# Substitutions in a minibinder against a CheX-like domain protein

The target was a chemotaxis phosphatase CheX-like domain-containing protein from the Bacteroidota/Chlorobiota group.

Target sequence: MKLAEIEELEQIPEELVEKVEESVLNTFGSIIGEELKYIEYENGDKPLNGIIGNIAVFNTDHTLSLMLAIPKDTALYFSKVFIGMELPFESDDMGDLVGEISNILAGDVAANVEKVGFRGQSSLPTATRGSDLTLFMPNKPPTKKMKFISDNTEFLLTMVLSESN

Starting binder sequence: MRRLRLTAKVPEKVVSVILQGKQLFFIVSKSDDAENILDDDIAVEFSLDDDGILVVDFFLPDDIDEDDVVRDFDELVEYLESQ

Predicted structure:
């Protein structure tokens, strides 16, 4: 994979997208015990009522950002299946939950994207909760949005590829 | 770390500012219930003053170009004003 020309790219390389998609399907499918399906994302500007989780896989040259947009009902369901009990949405534990899920995903992504030449390590996660959340990204970086659904969950993953510090 | 303080009069609350690599991400909301609930001990603090002016303190690593941060923040302000 030739990532040296990120500023000239208009989209994320498909082989990278495929490895990240594979990680989401495997990781979240295993956690929730449901078959996840990828569907094409069509509505990029809809505000979120829920939690946005953020984590990156990075090396000295490039940073792959992973932004999870988790609707409220999906976050509640994740607490039920991951912890064994449904947390209140405003619980102080919701940040730790989304952080742990993000860490597991990023670890699997890091291992999987290594297969296509992206060698990196995970960052620390962040989480933002609330109504009408919108993610804004200046400079129009290479971005891919993917929507995932199962019987009881729905969430959006946004991949962003950028230069490392 | 260098402190960079920027201000703007904006119609929405900036809830989180995330720096990953050279890319900034802003999470904004029109709702008062929005909050950051998991942080990694970092680089950005924000508030509204008494007049509704957004104040954002960026605590930048030495290798970050302040002019890029100002440009990105200005782009956010333009986006928020266009909604």

Nothing was measured in the laboratory: every structure and every effect on binding was a computational prediction.

## 1. p.Asp33Glu + p.Glu35Asp

The binder bearing p.Asp33Glu + p.Glu35Asp was predicted to stick about as well as the baseline, initially the starting design. Binder Glu33 made fewer contacts around target Ser131 than aspartate had, but held a backbone hydrogen bond to it. The shorter Asp35 kept both the backbone bond and the salt bridge to target Arg129. Neither acid's length appeared critical, and the baseline stood.

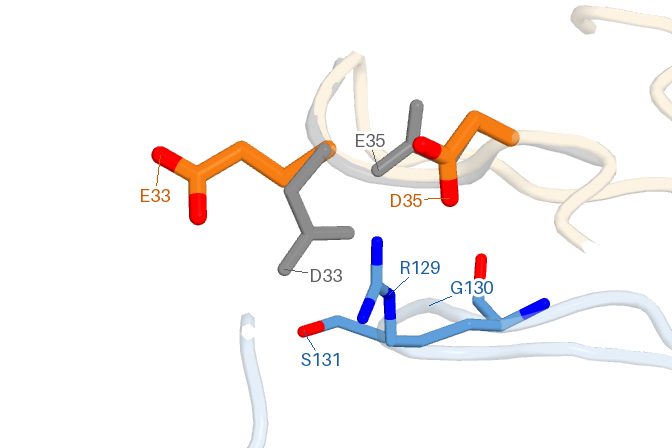
p.Asp33Glu and p.Glu35Asp beside target Arg129, Gly130 and Ser131, with old side chains gray, new ones orange and target residues blue. Each close-up shows one of several predicted models, with close polar atoms joined by dashes; the text counts only contacts that most of the models share.

## 2. p.Asn36Leu + p.Asp40Asn

After p.Asn36Leu + p.Asp40Asn, predicted affinity was higher, and this mutant became the baseline. Binder strand residue 36 only grazed target Ala127 and Thr128, before and after. In the following loop, Asn40 stayed against target Leu124 and added a hydrogen bond to the backbone of Pro125. An amide can donate such a bond where a carboxylate cannot, a plausible source of the gain, although neither substitution was tested alone.

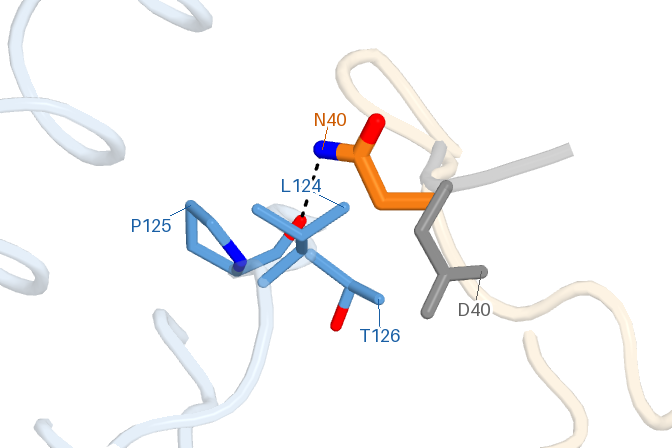
p.Asp40Asn beside target Leu124, Pro125 and Thr126.

## 3. p.Gln20Ile + p.Ser29His

With p.Gln20Ile + p.Ser29His in place, modelled engagement was far worse than the baseline's, and the pair was discarded. Binder Gln20 had hydrogen-bonded to target Asn54 and Ser65, whereas isoleucine merely brushed them. Binder His29 still touched target Leu133 but lost the serine's bonds to the backbone of Ser131 and Asp132. Both strand positions gave up polar anchors, and either could have been responsible.

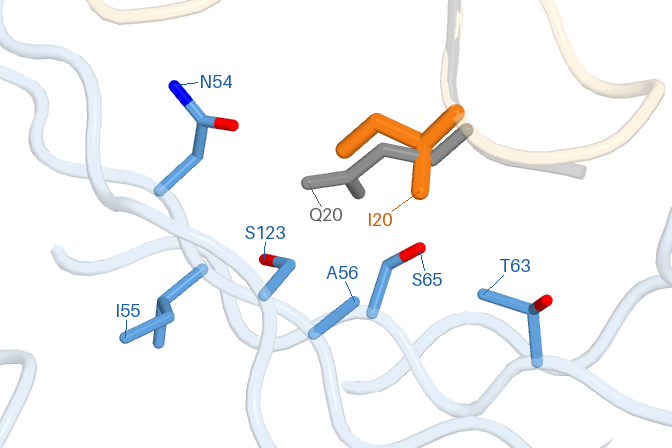
p.Gln20Ile near target Asn54, Ala56, Thr63 and Ser65.

## 4. p.Phe25Val + p.Asp72Trp

In the computational screen, p.Phe25Val + p.Asp72Trp was predicted to weaken binding and was not retained. Binder Phe25 had spanned a largely hydrophobic patch of target Ser65, Met67, Leu135, Met137 and Val160; valine reached only the methionines. In the binder's helix, Trp72 kept the contact with target Pro138 and extended to Asn139. An underfilled patch seemed the likelier cause, though the tryptophan could not be excluded.

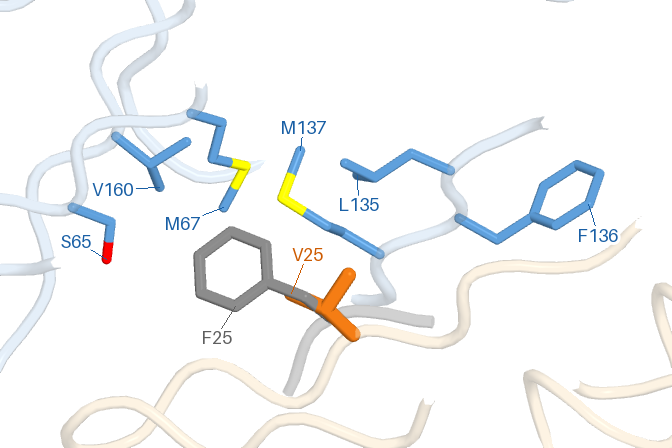
p.Phe25Val among target Ser65, Met67, Leu135, Met137 and Val160.

## 5. p.Ser29Val + p.Asp33Leu

The binder bearing p.Ser29Val + p.Asp33Leu was predicted to stick far worse than the baseline and was dropped. The complex could not be modelled reliably, leaving the new contacts unknown. Binder Ser29 and Asp33 had both hydrogen-bonded to target Ser131, which hydrocarbon side chains cannot do. Together with mutant 3, this suggested a need for serine at 29, though it was never changed alone.

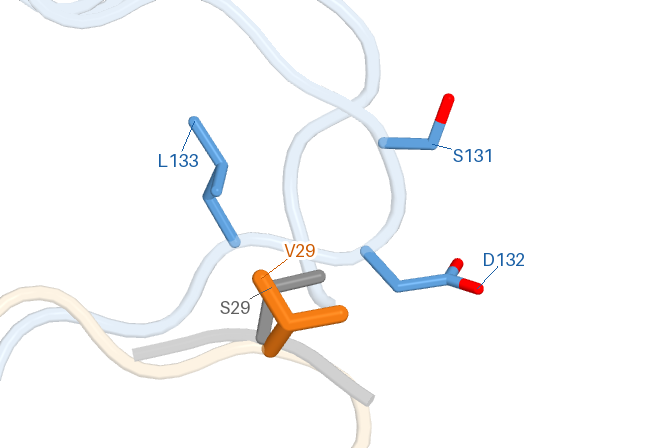
p.Ser29Val beside target Ser131, Asp132 and Leu133.

## 6. p.Gln23Glu + p.Arg71Gln

After p.Gln23Glu + p.Arg71Gln, predicted affinity was lower, so the baseline remained. Binder Gln23 had bonded to the backbone of target Pro138; glutamate, lacking a side-chain donor, bonded to Asn139 instead. Binder helix residue 71 lost its slight contact with target Asn139. Both substitutions made the binder more negative, perhaps a liability against this acid-rich target, but the contacts did not settle the cause.

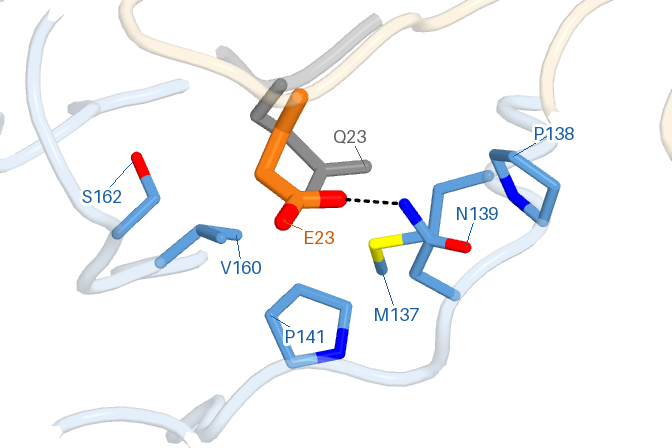
p.Gln23Glu near target Pro138, Asn139, Pro141 and Ser162.

## 7. p.Lys22Phe + p.Asn40Arg

With p.Lys22Phe + p.Asn40Arg in place, the target was engaged less well in the prediction, and the baseline was kept. Binder loop residue 22 retained its backbone bond to target Glu163 but traded the salt bridge for contacts with Ser164 and Asn165. Binder Arg40 still met target Leu124 but lost the bond to Pro125, possibly because it was too long. Either loss might have mattered.

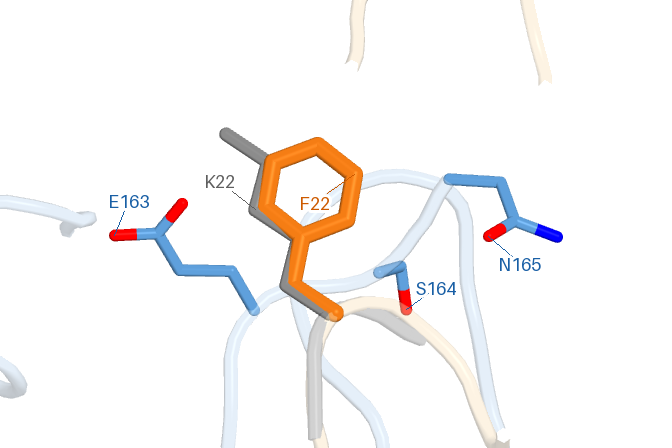
p.Lys22Phe beside target Glu163, Ser164 and Asn165.

## 8. p.Phe26Leu + p.Glu35Phe

The screen predicted that p.Phe26Leu + p.Glu35Phe would leave binding about unchanged, and the pair was not adopted. Binder Leu26 lost the ring's packing against target Phe136 and Pro138. Binder Phe35 gave up the salt bridge to target Arg129, but also removed a negative charge near target Glu90, perhaps offsetting that loss. Both strand residues kept their backbone bonds, which apparently mattered more than their side chains.

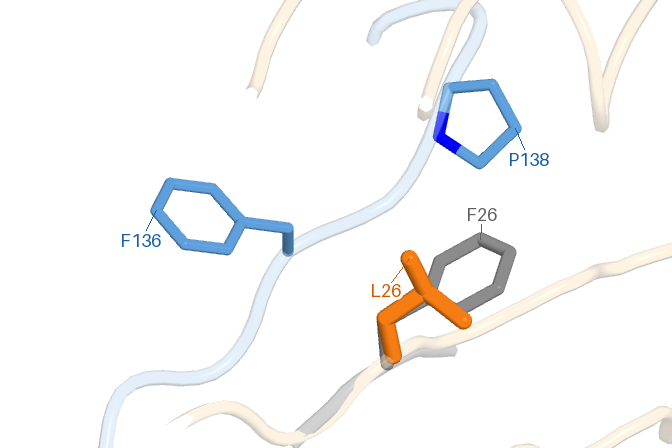
p.Phe26Leu beside target Phe136 and Pro138.

## 9. p.Phe25Tyr + p.Arg71Gly

The binder bearing p.Phe25Tyr + p.Arg71Gly was expected to stick about as well as the baseline, which stayed in place. Unlike valine, binder Tyr25 covered the whole phenylalanine patch, and it added a hydrogen bond to target Ser65. Binder Gly71 made no stable contact. The arginine thus seemed dispensable, shifting suspicion in mutant 6 toward Glu23.

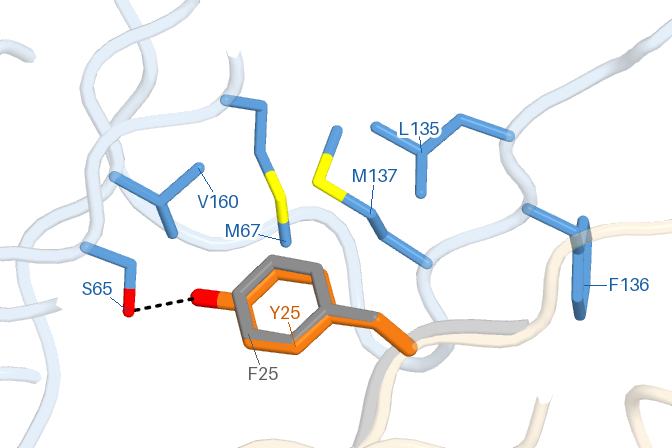
p.Phe25Tyr among target Ser65, Met67, Leu135, Met137 and Val160.

## 10. p.Asp33Asn + p.Glu75Asp

After p.Asp33Asn + p.Glu75Asp, computed affinity was essentially the same, and neither was carried forward. Binder Asn33 preserved the hydrogen bonds to target Ser131, suggesting that polarity sufficed without charge. In the binder's helix, Asp75 still touched target Phe136 but no longer reached Pro138 or the Asn139 backbone, at no evident cost.

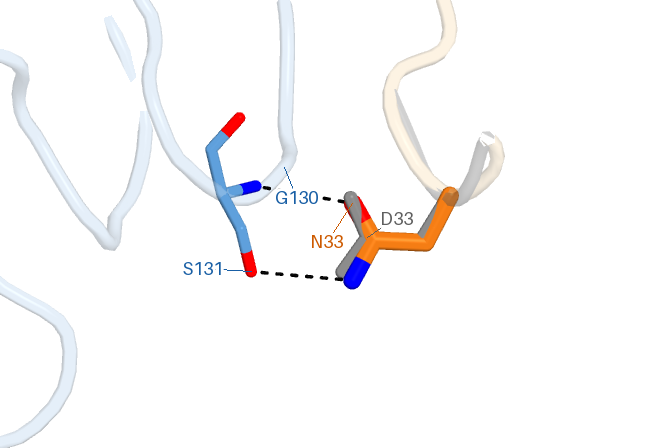
p.Asp33Asn beside target Gly130 and Ser131.

## 11. p.Phe26Ser + p.Leu36Phe

With p.Phe26Ser + p.Leu36Phe in place, modelled engagement roughly matched the baseline, which was retained. Binder Ser26, like leucine earlier, kept only the backbone bond to target Phe136. Binder Phe36 gained packing against target Thr126 and Ala127. Compensation was possible, but the result again implied that position 26 contributed mainly through its backbone.

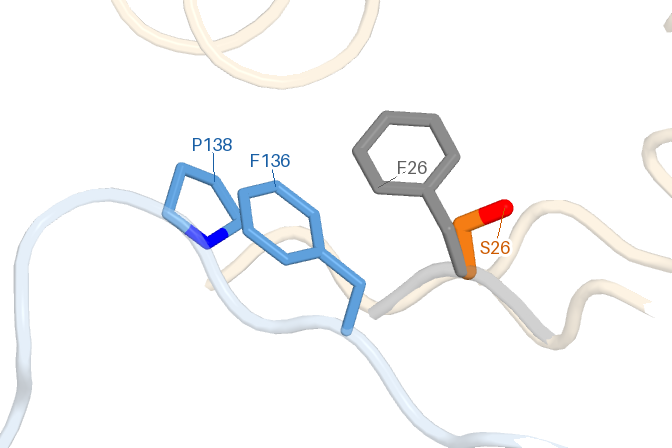
p.Phe26Ser beside target Phe136 and Pro138.

## 12. p.Ile18Thr + p.Asp41Pro

In the screen, p.Ile18Thr + p.Asp41Pro was predicted to leave binding much as it was, and the baseline continued. Binder strand residue Ile18 had rested against target Asn54, which threonine only skimmed. In the binder's loop, Pro41 lost the aspartate's faint contact with target Thr126. Both contacts appeared peripheral.

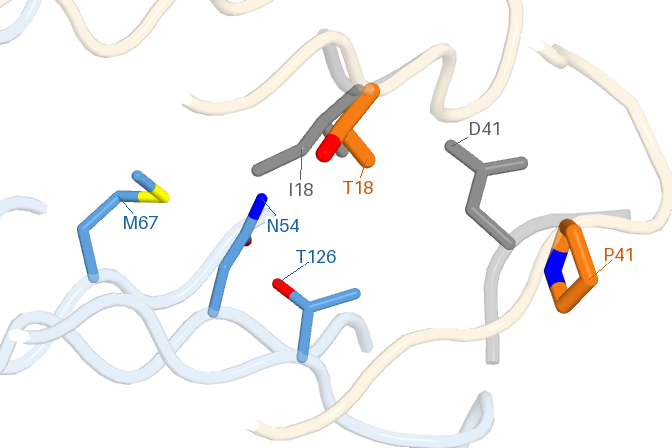
p.Ile18Thr and p.Asp41Pro near target Asn54, Met67 and Thr126.

## 13. p.Lys22Thr + p.Ile27Met

The binder bearing p.Lys22Thr + p.Ile27Met was predicted to stick about as well as the baseline and did not replace it. Binder Thr22 exchanged the salt bridge for an additional bond to the backbone of target Glu163, so the charge pair seemed inessential. Binder Met27 kept target Ile52 and Thr128 and traded Leu133 for Met67 and Leu135, as a flexible hydrophobic chain might on a greasy surface.

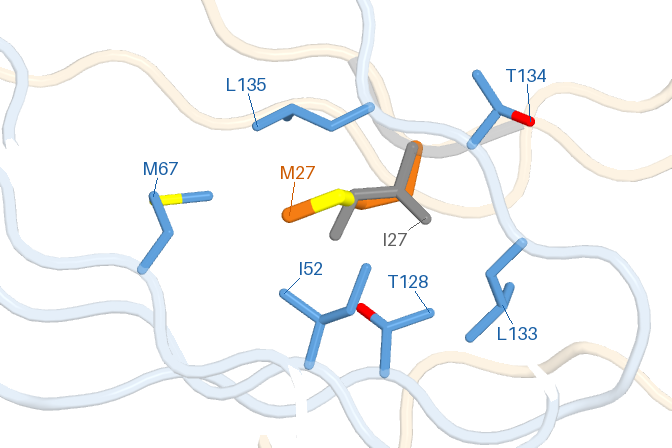
p.Ile27Met among target Ile52, Met67, Thr128, Leu133 and Leu135.

## 14. p.Gly21His + p.Ile37Asp

After p.Gly21His + p.Ile37Asp, predicted affinity was far lower, and the mutant was set aside. Binder Asp37 gained a salt bridge to target Arg129 but lost Met94, placing a charge where isoleucine had packed. Binder His21 met target Phe58 and Ser164 instead of bonding to Asn165, while neighbouring Lys22 lost its backbone bond and salt bridge to target Glu163. A partly buried charge, a distorted turn, or both could have explained the drop.

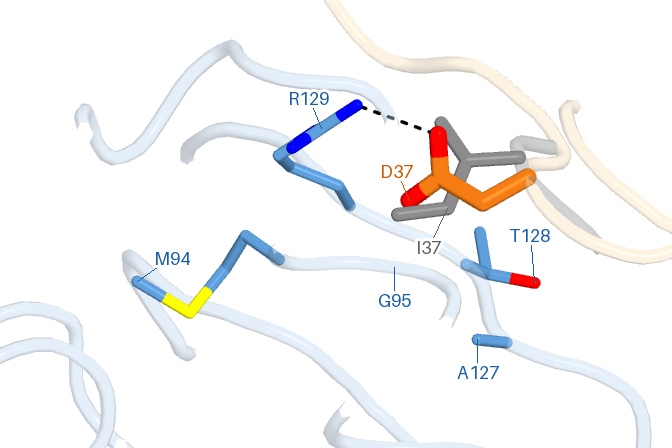
p.Ile37Asp among target Met94, Gly95, Ala127 and Arg129.

## 15. p.Asp41Asn + p.Asp63Ser

With p.Asp41Asn + p.Asp63Ser in place, the target was engaged better in the prediction, and this mutant became the baseline. Binder Asn41 remained in marginal contact with target Thr126. Binder loop residue 63, previously without a stable contact, now lay against target Asn165, as did its neighbour Ile64. These small changes hardly explained the gain. Removing negative charge may have helped, although removing Asp41 in mutant 12 had brought no benefit.

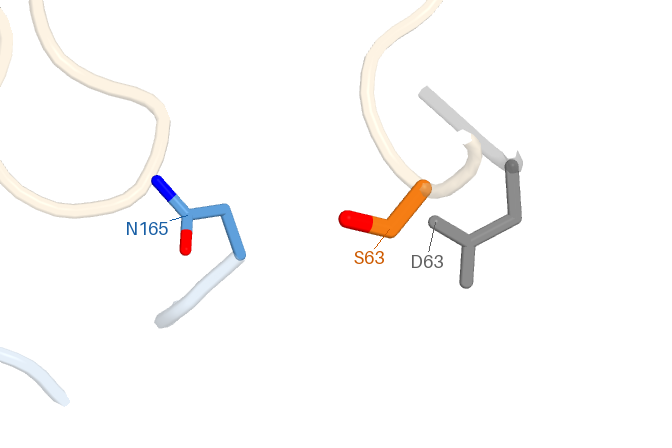
p.Asp63Ser beside target Asn165.

## 16. p.Gln23Ile + p.Glu75Val

The screen predicted that p.Gln23Ile + p.Glu75Val would leave binding about unchanged, and the baseline stood. Binder Ile23 replaced the bond to target Pro138 with packing against Asn139, Pro141, Val160 and Ser162. Binder Val75 kept target Phe136 and Pro138 but lost the bond to Asn139. Glutamate's charge therefore looked a likelier problem in mutant 6 than the missing Pro138 bond.

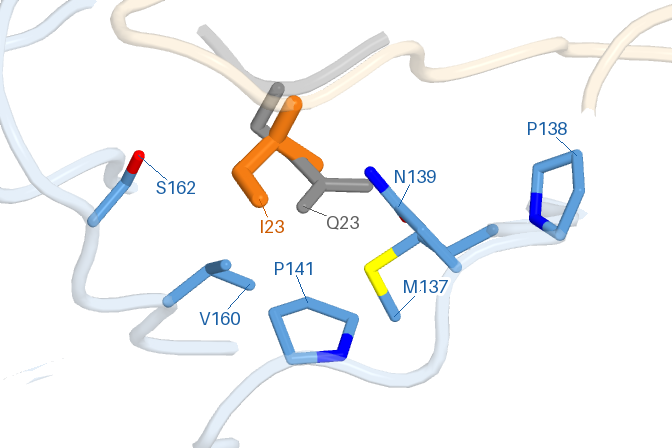
p.Gln23Ile near target Pro138, Asn139, Pro141, Val160 and Ser162.

## The resulting design

The best design carried p.Asn36Leu + p.Asp40Asn + p.Asp41Asn + p.Asp63Ser. It was predicted to bind far better than the starting design, with a confidently modelled interface.

Final binder sequence: MRRLRLTAKVPEKVVSVILQGKQLFFIVSKSDDAELILDNNIAVEFSLDDDGILVVDFFLPDSIDEDDVVRDFDELVEYLESQ

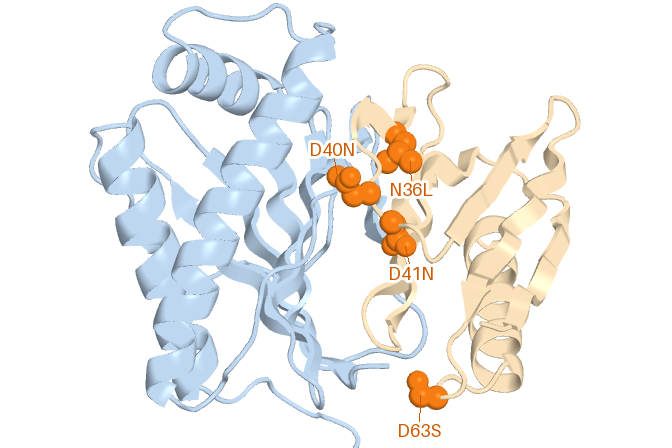
The final complex, with the target pale blue, the binder pale orange and the side chains differing from the start as orange spheres.

## What the predictions favored

Because substitutions came in pairs, each preference was an inference. The modelled interface rested on strand pairing: binder residues 26 and 28 with target Phe136 and Thr134, and binder residues 35, 37 and 38 with target Arg129 and Ala127. On this frame, the predictions favored an aromatic ring at binder position 25 and hydrophobic side chains at 27 and 37. They also favored glycine at 21 and polar residues at 20 (glutamine), 29 (serine), 33 (aspartate, asparagine or glutamate) and 40 (asparagine).

Binder positions 18, 26, 35, 71 and 75 tolerated change, and neither salt bridge appeared essential. Both improvements removed aspartates from binder loops, although removing an acid did not always help. The predictions argued against shrinking residue 25, introducing acids at 23 or 37, placing bulky residues at 21 or 40, and stripping the hydrogen bonds from 20 and 29.